Target, an (S)-ureidoglycine aminohydrolase cupin domain-containing protein from Alcaligenaceae (possibly just one domain of it): MKSRFILIKRAKGESSLFESLAAKNIVAGNPEQKLWPLYEDAPTGQRAGVWESEAGSWQVEISGYTEFCVLTEGSVAVVDENQTEHLLEAGDSLVMQDGFRGVWKVADRVKKYYFIVNQTSSNHDA

Starting antibody Fv, with VH and VL each numbered sequentially: VH: EVKLEESGAELVRPGASVTLSCAASGYTFDYYLIHWVKQPPVGGLEWIGTLNPELDSEAYNQNFKGRATLTADKSSSTAYMELRSLTSEDSAVYYCTRMDRGPHGGPSDRLDDYWGQGTSVTVSS VL: DIQMTQSPSSLSASLGGKVTITCQSSQDIYNQLGWYQHKPGKGPRLLIHYADRLQPDIPSRFSGSGSGRDYSFSISNLEPEDTATYYCLQQQNYPWTFGAGTKLELK

Predicted structure:
């Protein structure tokens, strides 16, 4: 029935079968973005895939989920809520938690693998 | 252009089963969940279930668990819903839909909704 | 499952007036809530996503607000075509759930 093992081969995130995205809340440029949405578990809403962006900058707001991602190509500067800029390069990872607001700044291009887990508030207090 | 084309109207007897289809075109079928929604003649909309056609991953509203089965044929980009043990309370219009909330679900993401035209199911003796 | 409590179940209002509909969720849903319009013979139409973001081509007389567990939807300057049933839908966690709906009639 439902597999408990999901293989995401690198070739899947390099295929021509991507979704084109328009960046929202743009600060600079007109970054073209691509998404390979390669996993989503319907009961839990957990999701994973590959995403890439061309040069530009945009505001990011995380609400209702936590994202882990690892950069596989290129770099990004992430400006946090305190206006502190953090440079990440290929090989670096980050976690963005529910409530994070910041700016992503891409000078050339960036590619990442991501995993997202939806927030639950029920029984958090338990 | 994203399109969801549903199968035609069904007239069935109580106790029978029906299988509804939803043929998708204009996008990468495997990348998106398909949802099924019931519109009864009286009362409100009810979410039935959700299918990931690539993974056969499914979620059901408790009211339909055990009576509904969601499947897909990836080669034809078609989703199916089988409803079993029909009663007159199952008489309704049934929609398939692709409800995007963006790749990461944030306020900056564009939301697109795509709905089939609906399939009328009438259960009568 | 997340329960959505929608109020009122029906409204009667005058052209040019304003109505407000509320939805309360049984747990936090982080603004992952849509407002839908549904008319007989047509499929549901998304008006507002992320609790307060108006869809393209939807008139600004439609608005949404709220956070946490408490959400509101308003229509100002009511027009005859606004006669419909309105629903909230939470999309934070599966199973997704609709509010019970609010039937709006214009006098």
């Amino acid at each position: 029935m439902k597999s408990r093992f999901i293989l995401i081969k690198r070739a899947k995130g390099e295929s021509s079968l991507f979704e084109s995205l328009a960046a929202k809340n743009i600060v600079a440029g007109n970054p073209e973005q691509k998404l390979w949405p390669l996993y989503e578990d319907a009961p839990t809403g957990q999701r994973a895939g590959v995403w890439e962006s061309e040069a530009g900058s945009w505001q990011v707001e995380i609400s209702g989920y936590t994202e882990f991602c690892v950069l596989t190509e290129g770099s990004v500067a992430v400006v946090d809520e305190n206006q502190t800029e953090h440079l990440l390069e290929a090989g670096d990872s980050l976690v963005m938690q529910d409530g994070f607001r910041g700016v992503w700044k891409v000078a050339d291009r960036v590619k990442k693998y991501y995993f997202i887990v939806n927030q639950t508030s029920s029984n958090h207090d338990a | 252009e994203v399109k969801l084309e549903e199968s035609g109207a069904e007239l069935v007897r109580p106790g029978a089963s029906v299988t509804l289809s939803c043929a998708a075109s204009g996008y990468t079928f495997d990348y998106y969940l398909i949802h099924w929604v019931k519109q009864p003649p009286v009362g409100g909309l009810e979410w039935i279930g959700t299918l990931n056609p690539e993974l056969d991953s499914e979620a059901y509203n408790q009211n339909f668990k055990g009576r509904a089965t969601l499947t897909a044929d990836k080669s034809s980009s078609t989703a199916y819903m089988e409803l079993r043990s029909l009663t007159s309370e199952d008489s309704a219009v049934y929609y398939c839909t692709r409800m995007d909330r963006g790749p990461h679900g944030g306020p900056s993401d564009r939301l697109d909704d795509y709905w089939g035209q609906g399939t009328s199911v009438t259960v009568s003796s | 499952d997340i329960q959505m409590t929608q109020s009122p179940s029906s409204l009667s209002a005058s052209l040019g007036g304003k109505v407000t509909i509320t939805c309360q969720s049984s747990q936090d849903i982080y603004n992952q809530l849509g407002w839908y319009q549904h008319k007989p013979g047509k499929g549901p139409r998304l008006l507002i996503h992320y609790a307060d973001r108006l869809q393209p081509d939807i008139p600004s007389r439609f608005s949404g607000s709220g956070s946490g567990r408490d959400y509101s939807f308003s229509i100002s300057n009511l027009e005859p075509e606004d006669t419909a049933t309105y629903y909230c839908l939470q999309q934070q966690n599966y199973p997704w759930t609709f509010g019970a709906g609010t039937k709006l009639e214009l006098k």

The structures described here, and everything concluded from them about binding, were predicted by computer and not measured.

## Mutant 1: VL Asp28→Ser

The swap VL Asp28→Ser, in CDR-L1, was predicted to be tolerated, with no clear gain or loss. The aspartate had used its backbone to hydrogen-bond to target Ser121. Serine instead bonded to target Asp125 through both backbone and side chain. One polar attachment near the target's C-terminus apparently replaced another, and the starting sequence remained the working design.

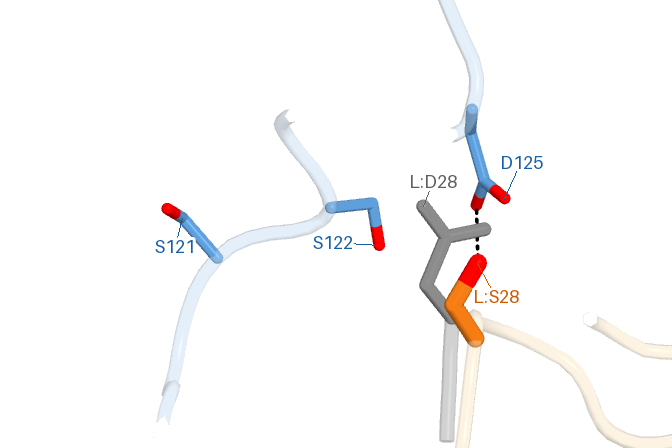
VL Asp28→Ser near target Ser121, Ser122 and Asp125, with the old side chain in gray, the new one in orange and target residues in blue. In every panel, a dashed line is a polar contact in that particular model; a bond that most other predictions lack is treated as absent in the text.

## Mutant 2: VL Gln92→Phe

VL Gln92→Phe, in CDR-L3, was predicted to diminish binding sharply. The glutamine side chain had hydrogen-bonded to the backbone of target Gly64 and Gln119. Phenylalanine packed against target Gly64 and Asn118 and kept a backbone bond to Asn118, but its ring could not supply the side-chain bonds. VH Tyr32 also stopped packing against target Glu19. Exposed backbone groups need polar partners, which probably made a hydrophobic ring a poor substitute. The swap was dropped.

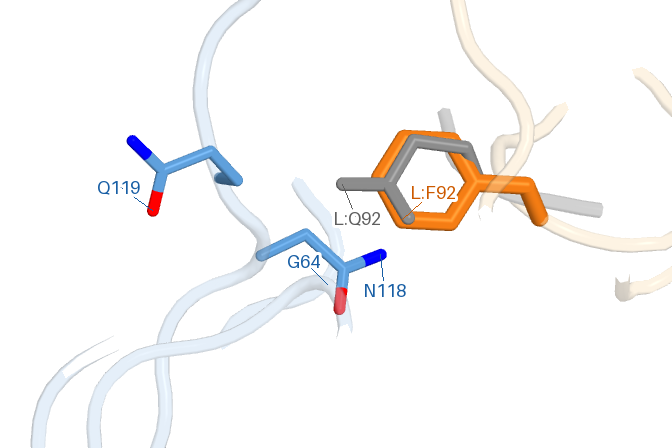
VL Gln92→Phe with target Gly64, Asn118 and Gln119.

## Mutant 3: VH His104→Tyr + Gly106→Phe

With VH His104→Tyr + Gly106→Phe in CDR-H3, the antibody was expected to be a weaker binder. Both original residues had only grazed the target. The new tyrosine packed against target Leu35, Tyr114 and Ile116, and the phenylalanine against target Tyr65. However, the antibody shifted, VH Tyr32 lost its hold on target Glu19, and VH Leu33 left target Glu40. Accommodating the rings may have cost more than their packing returned, though neither swap could be blamed individually. Neither was kept.

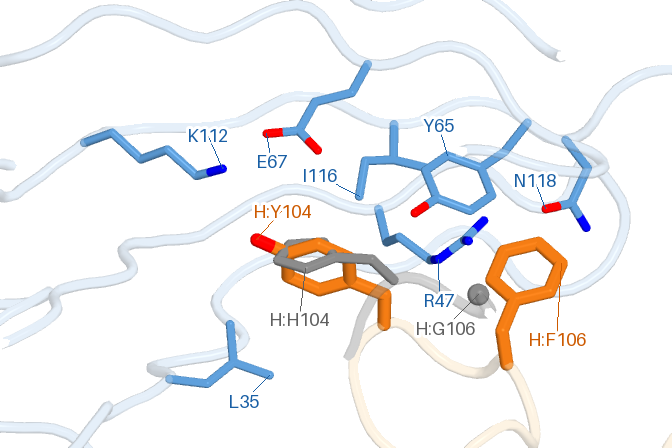
VH His104→Tyr + Gly106→Phe among target residues including Leu35, Arg47, Tyr65 and Ile116.

## Mutant 4: VL Tyr30→Phe

By the model, VL Tyr30→Phe left the antibody about as likely to bind as before. This CDR-L1 ring still packed against target Gly64 and Gln119, now also touching Asp98, while its backbone bonded to target Ser63. The ring therefore seemed to matter more than the hydroxyl. The working design kept tyrosine.

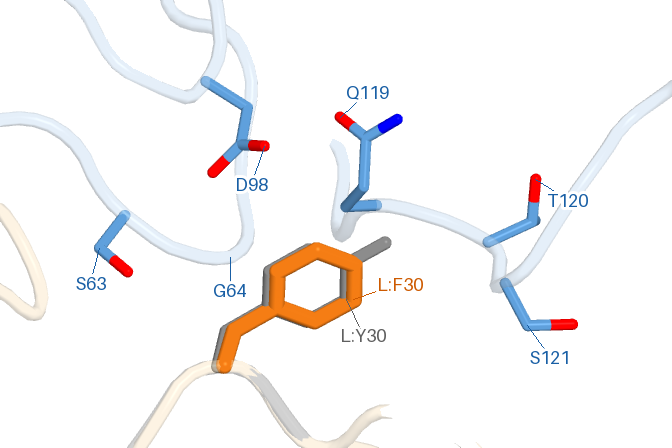
VL Tyr30→Phe beside target Ser63, Gly64, Asp98 and Gln119.

## Mutant 5: VH Ser57→Asn + VL Asn93→Tyr

The pair VH Ser57→Asn + VL Asn93→Tyr was predicted to boost binding. In CDR-H2, asparagine preserved the serine's hydrogen bond to target Asp41 but not its bond to the backbone of target Ala42. In CDR-L3, the old asparagine had scarcely reached the target, whereas tyrosine packed against target Thr120 and Ser121 and bonded to the backbone of Gln119 and Thr120. Neighboring VL Gln92 gave up its own bond to target Gln119. The tyrosine's longer reach was a plausible source of the gain, but the swaps were not tested apart. Both entered the working design.

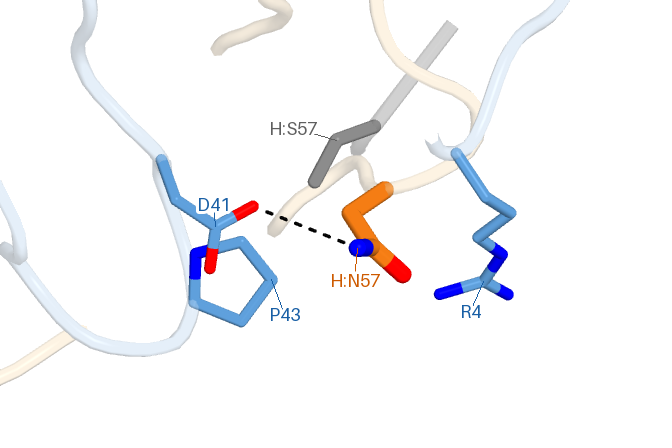
VH Ser57→Asn near target Arg4, Asp41 and Pro43, with the old binder laid onto the new pose.

## Mutant 6: VH Arg98→Tyr + VL Tyr93→Leu

VH Arg98→Tyr + VL Tyr93→Leu was predicted to be severely damaging. VH Arg98, at the base of CDR-H3, had formed a salt bridge with target Glu19, and tyrosine found no stable contact in its place. VL Leu93 still packed against target Thr120 but lacked the tyrosine's hydrogen bonds. The pose moved, and new contacts, including a bond from VH His104 to target Glu67, did not compensate. Either swap could have contributed, since each removed polar interactions. Both were discarded.

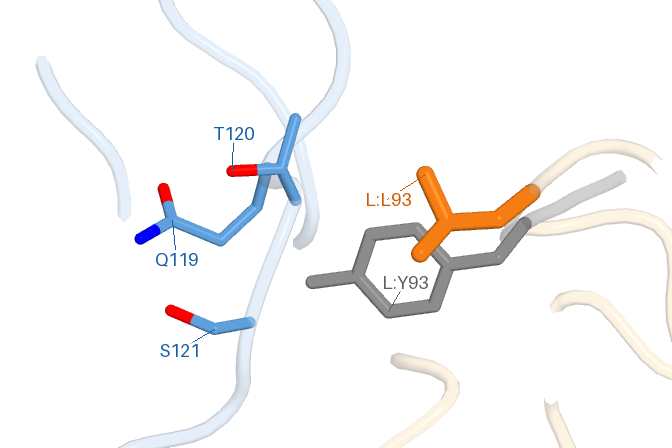
VL Tyr93→Leu with target Gln119, Thr120 and Ser121.

## Mutant 7: VL Gln92→Leu

VL Gln92→Leu made the antibody far less likely to bind, by the model. Glutamine had been bonding to the backbone of target Gly64, and through its own backbone to target Asn118. The mutant could not be placed reliably, so its contacts were unknown. Leucine is close to glutamine in size, which suggested that the missing amide, more than bulk, explained both this result and the one with phenylalanine. Glutamine stayed.

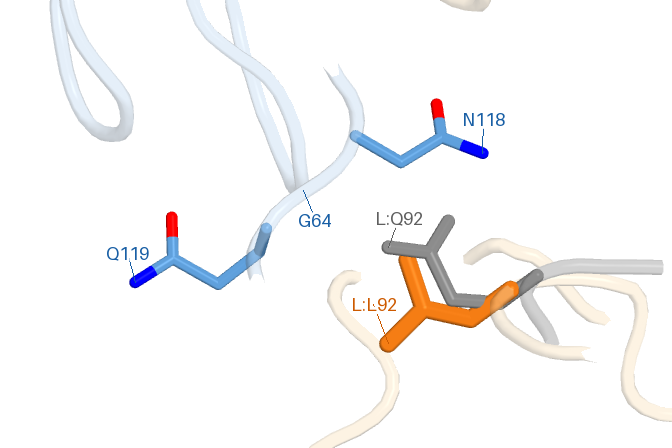
VL Gln92→Leu with target Gly64, Asn118 and Gln119.

## Mutant 8: VH Leu33→Asp + Ser108→Asp

A much weaker binder was expected from VH Leu33→Asp + Ser108→Asp. In CDR-H1, leucine had packed against target Glu40, and aspartate put a negative charge beside that acidic residue. In CDR-H3, the serine had made no lasting contact, while its replacement packed against target Lys24 and Asn25 and bonded to Asn25. The antibody also shifted, bringing VH Asp100 close to target Glu19, another pairing of like charges. Repulsion was a likely cause, although the effect of VH Asp108 alone remained unknown. The working design was unchanged.

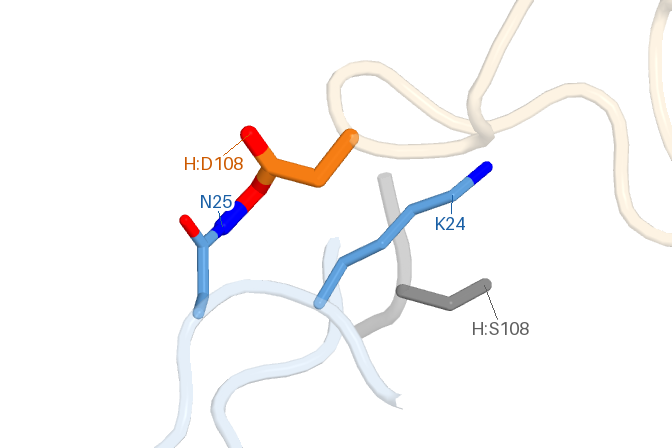
VH Ser108→Asp near target Lys24 and Asn25, with the old binder laid onto the new pose.

## Mutant 9: VH Leu55→Lys + Arg101→Tyr

Combining VH Leu55→Lys + Arg101→Tyr was predicted to diminish binding greatly. In CDR-H2, Leu55 had rested against the hydrophobic side chains of target Ile6 and Tyr39. In CDR-H3, Arg101 had formed a salt bridge with target Glu40 and a hydrogen bond with target Asn118, despite lying near target Arg47. No trustworthy pose emerged for the mutant. Putting a charge on a hydrophobic patch and removing a salt bridge were both plausible causes, and neither swap was retained.

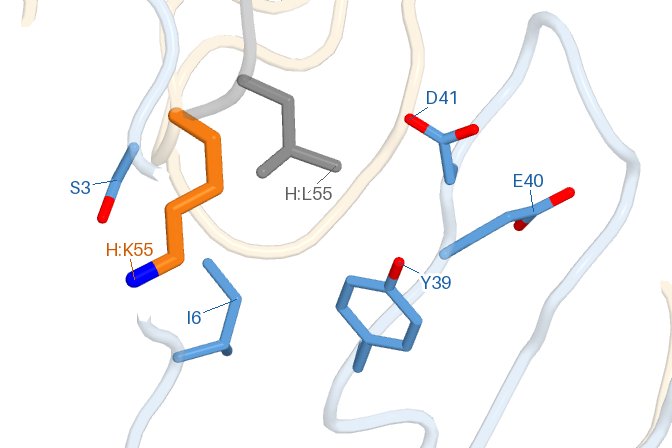
VH Leu55→Lys among target Ser3, Ile6, Tyr39, Glu40 and Asp41.

## Mutant 10: VH Arg101→Lys

On its own, VH Arg101→Lys was predicted to be highly damaging. Lysine lost the interactions with target Glu40 and Asn118 but stayed near the like charge of target Arg47, and the pose changed. Positive charge alone was evidently insufficient. Arginine's longer side chain and flat guanidinium group, able to bond in several directions, probably provided a fit that lysine could not. The working design kept arginine.

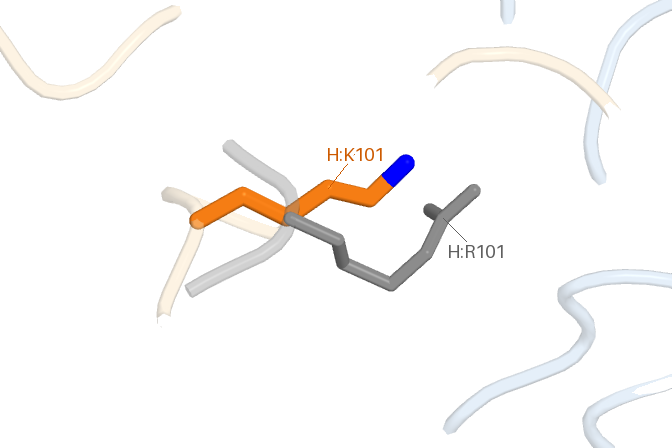
VH Arg101→Lys, with the old binder laid onto the new pose and no target residue close enough to be drawn.

## Mutant 11: VH Glu54→Asp

Little change in binding was predicted for VH Glu54→Asp, in CDR-H2. Glutamate had only brushed target Ile6, and aspartate similarly skimmed target Ser3 and Ile6. With the same charge and no firm contact either way, there seemed little to gain or lose. The swap was not carried forward.

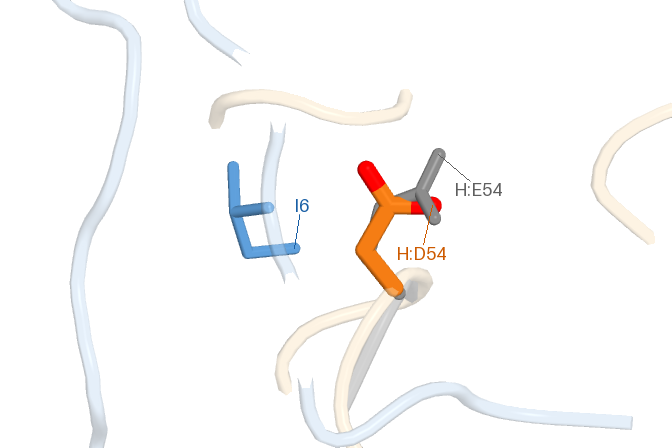
VH Glu54→Asp next to target Ile6.

## Mutant 12: VH Arg98→Ser

The VH Arg98→Ser mutant was less likely to bind, by the model. Serine, short and uncharged, lost the salt bridge to target Glu19 and made no lasting contact. As the antibody shifted, VL Gln32 and Tyr50 gained contacts around target Glu61 and Ser63, while VH His104 left target Leu35. This single swap supported the idea that losing the arginine had also hurt mutant 6. Arginine was retained.

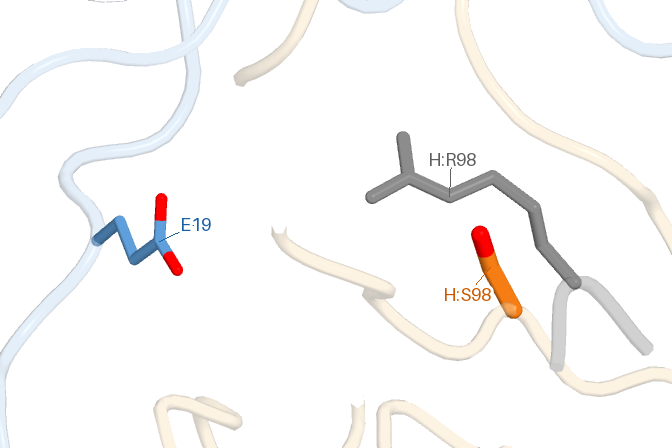
VH Arg98→Ser with target Glu19.

## Mutant 13: VH Glu54→Lys

VH Glu54→Lys was predicted to be advantageous. Where glutamate had hardly touched the target, lysine packed against target Leu38. The pose shifted, and VH Tyr31 gained hydrogen bonds to target Glu14 and the backbone of Ser15, although VH His104 lost its packing on target Leu35. Lysine formed no salt bridge, so the benefit may have come from its long aliphatic stem, the new position of VH Tyr31, or the removal of negative charge near an acidic surface. This mutant became the working design.

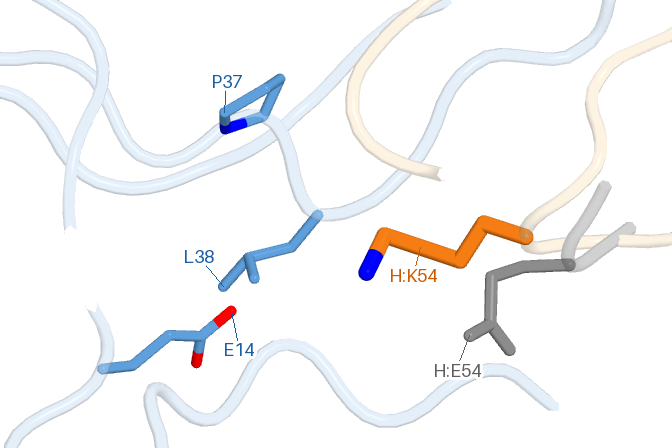
VH Glu54→Lys near target Glu14, Pro37 and Leu38, with the old binder laid onto the new pose.

## Mutant 14: VH Gly105→Met + VL Tyr93→Asn

VH Gly105→Met + VL Tyr93→Asn was expected to yield a stronger binder. The glycine, in CDR-H3, had made only glancing contact with target Arg47. Methionine packed among target Trp51, Trp58, Val60, Met96 and Trp104, and formed a backbone-to-backbone bond with target Glu61. Nearby, VH Pro107 gained packing on target Asn25, VL Tyr50 bonded to target Glu61, and VL Gln32 bonded to the backbone of target Ser63.

The VL swap restored the starting asparagine, giving up the tyrosine's contacts with target Gln119, Thr120 and Ser121. A flexible hydrophobic side chain filling an aromatic pocket was thus the likelier source of the gain, though methionine was never tested alone. Both swaps were kept.

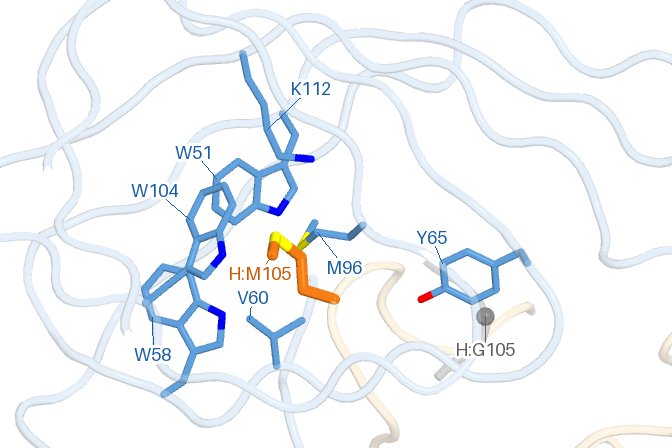
VH Gly105→Met among target residues including Trp51, Trp58, Val60, Met96 and Trp104, with the old binder laid onto the new pose.

## The resulting design and what the target wants

Mutant 14 was the best design overall. It differed from the start by VH Glu54→Lys + Ser57→Asn + Gly105→Met, had a confidently modelled interface, and was expected to be a far stronger binder.

Final sequence: VH: EVKLEESGAELVRPGASVTLSCAASGYTFDYYLIHWVKQPPVGGLEWIGTLNPKLDNEAYNQNFKGRATLTADKSSSTAYMELRSLTSEDSAVYYCTRMDRGPHMGPSDRLDDYWGQGTSVTVSS VL: DIQMTQSPSSLSASLGGKVTITCQSSQDIYNQLGWYQHKPGKGPRLLIHYADRLQPDIPSRFSGSGSGRDYSFSISNLEPEDTATYYCLQQQNYPWTFGAGTKLELK

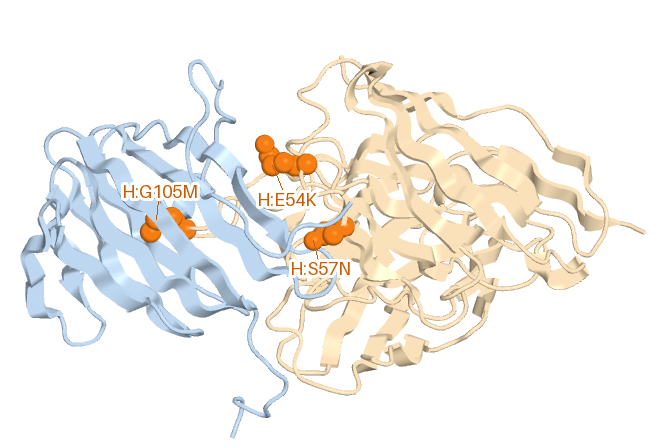
The whole final complex, with the target in pale blue, the binder in pale orange and side chains that differ from the start as orange spheres.

The predictions favored a flexible hydrophobic residue at VH 105, reaching into the target's tryptophan-lined pocket, with VH His104 beside it packing on target Trp51, Tyr114 and Ile116. They favored arginine at VH 101 to pair with target Glu40, and glutamine at VL 92 to bond to the backbone of target Gly64. Arginine was also preferred at VH 98, although its salt bridge was not evident in the final complex.

Around these, the best model used lysine at VH 54, leucines at VH 33 and 55 for packing, asparagine at VH 57 to bond to target Asp41, and aromatic rings at VH 31 and VL 30. VL 28 accepted either aspartate or serine, and tyrosine was dispensable at VL 93.

The predictions argued against hydrophobic replacements for VL Gln92 and against replacing VH Arg101, even with lysine. Less certainly, because these were tried only in pairs, they disfavored an acid facing target Glu40, a charge at VH 55, and large rings at both VH 104 and 106.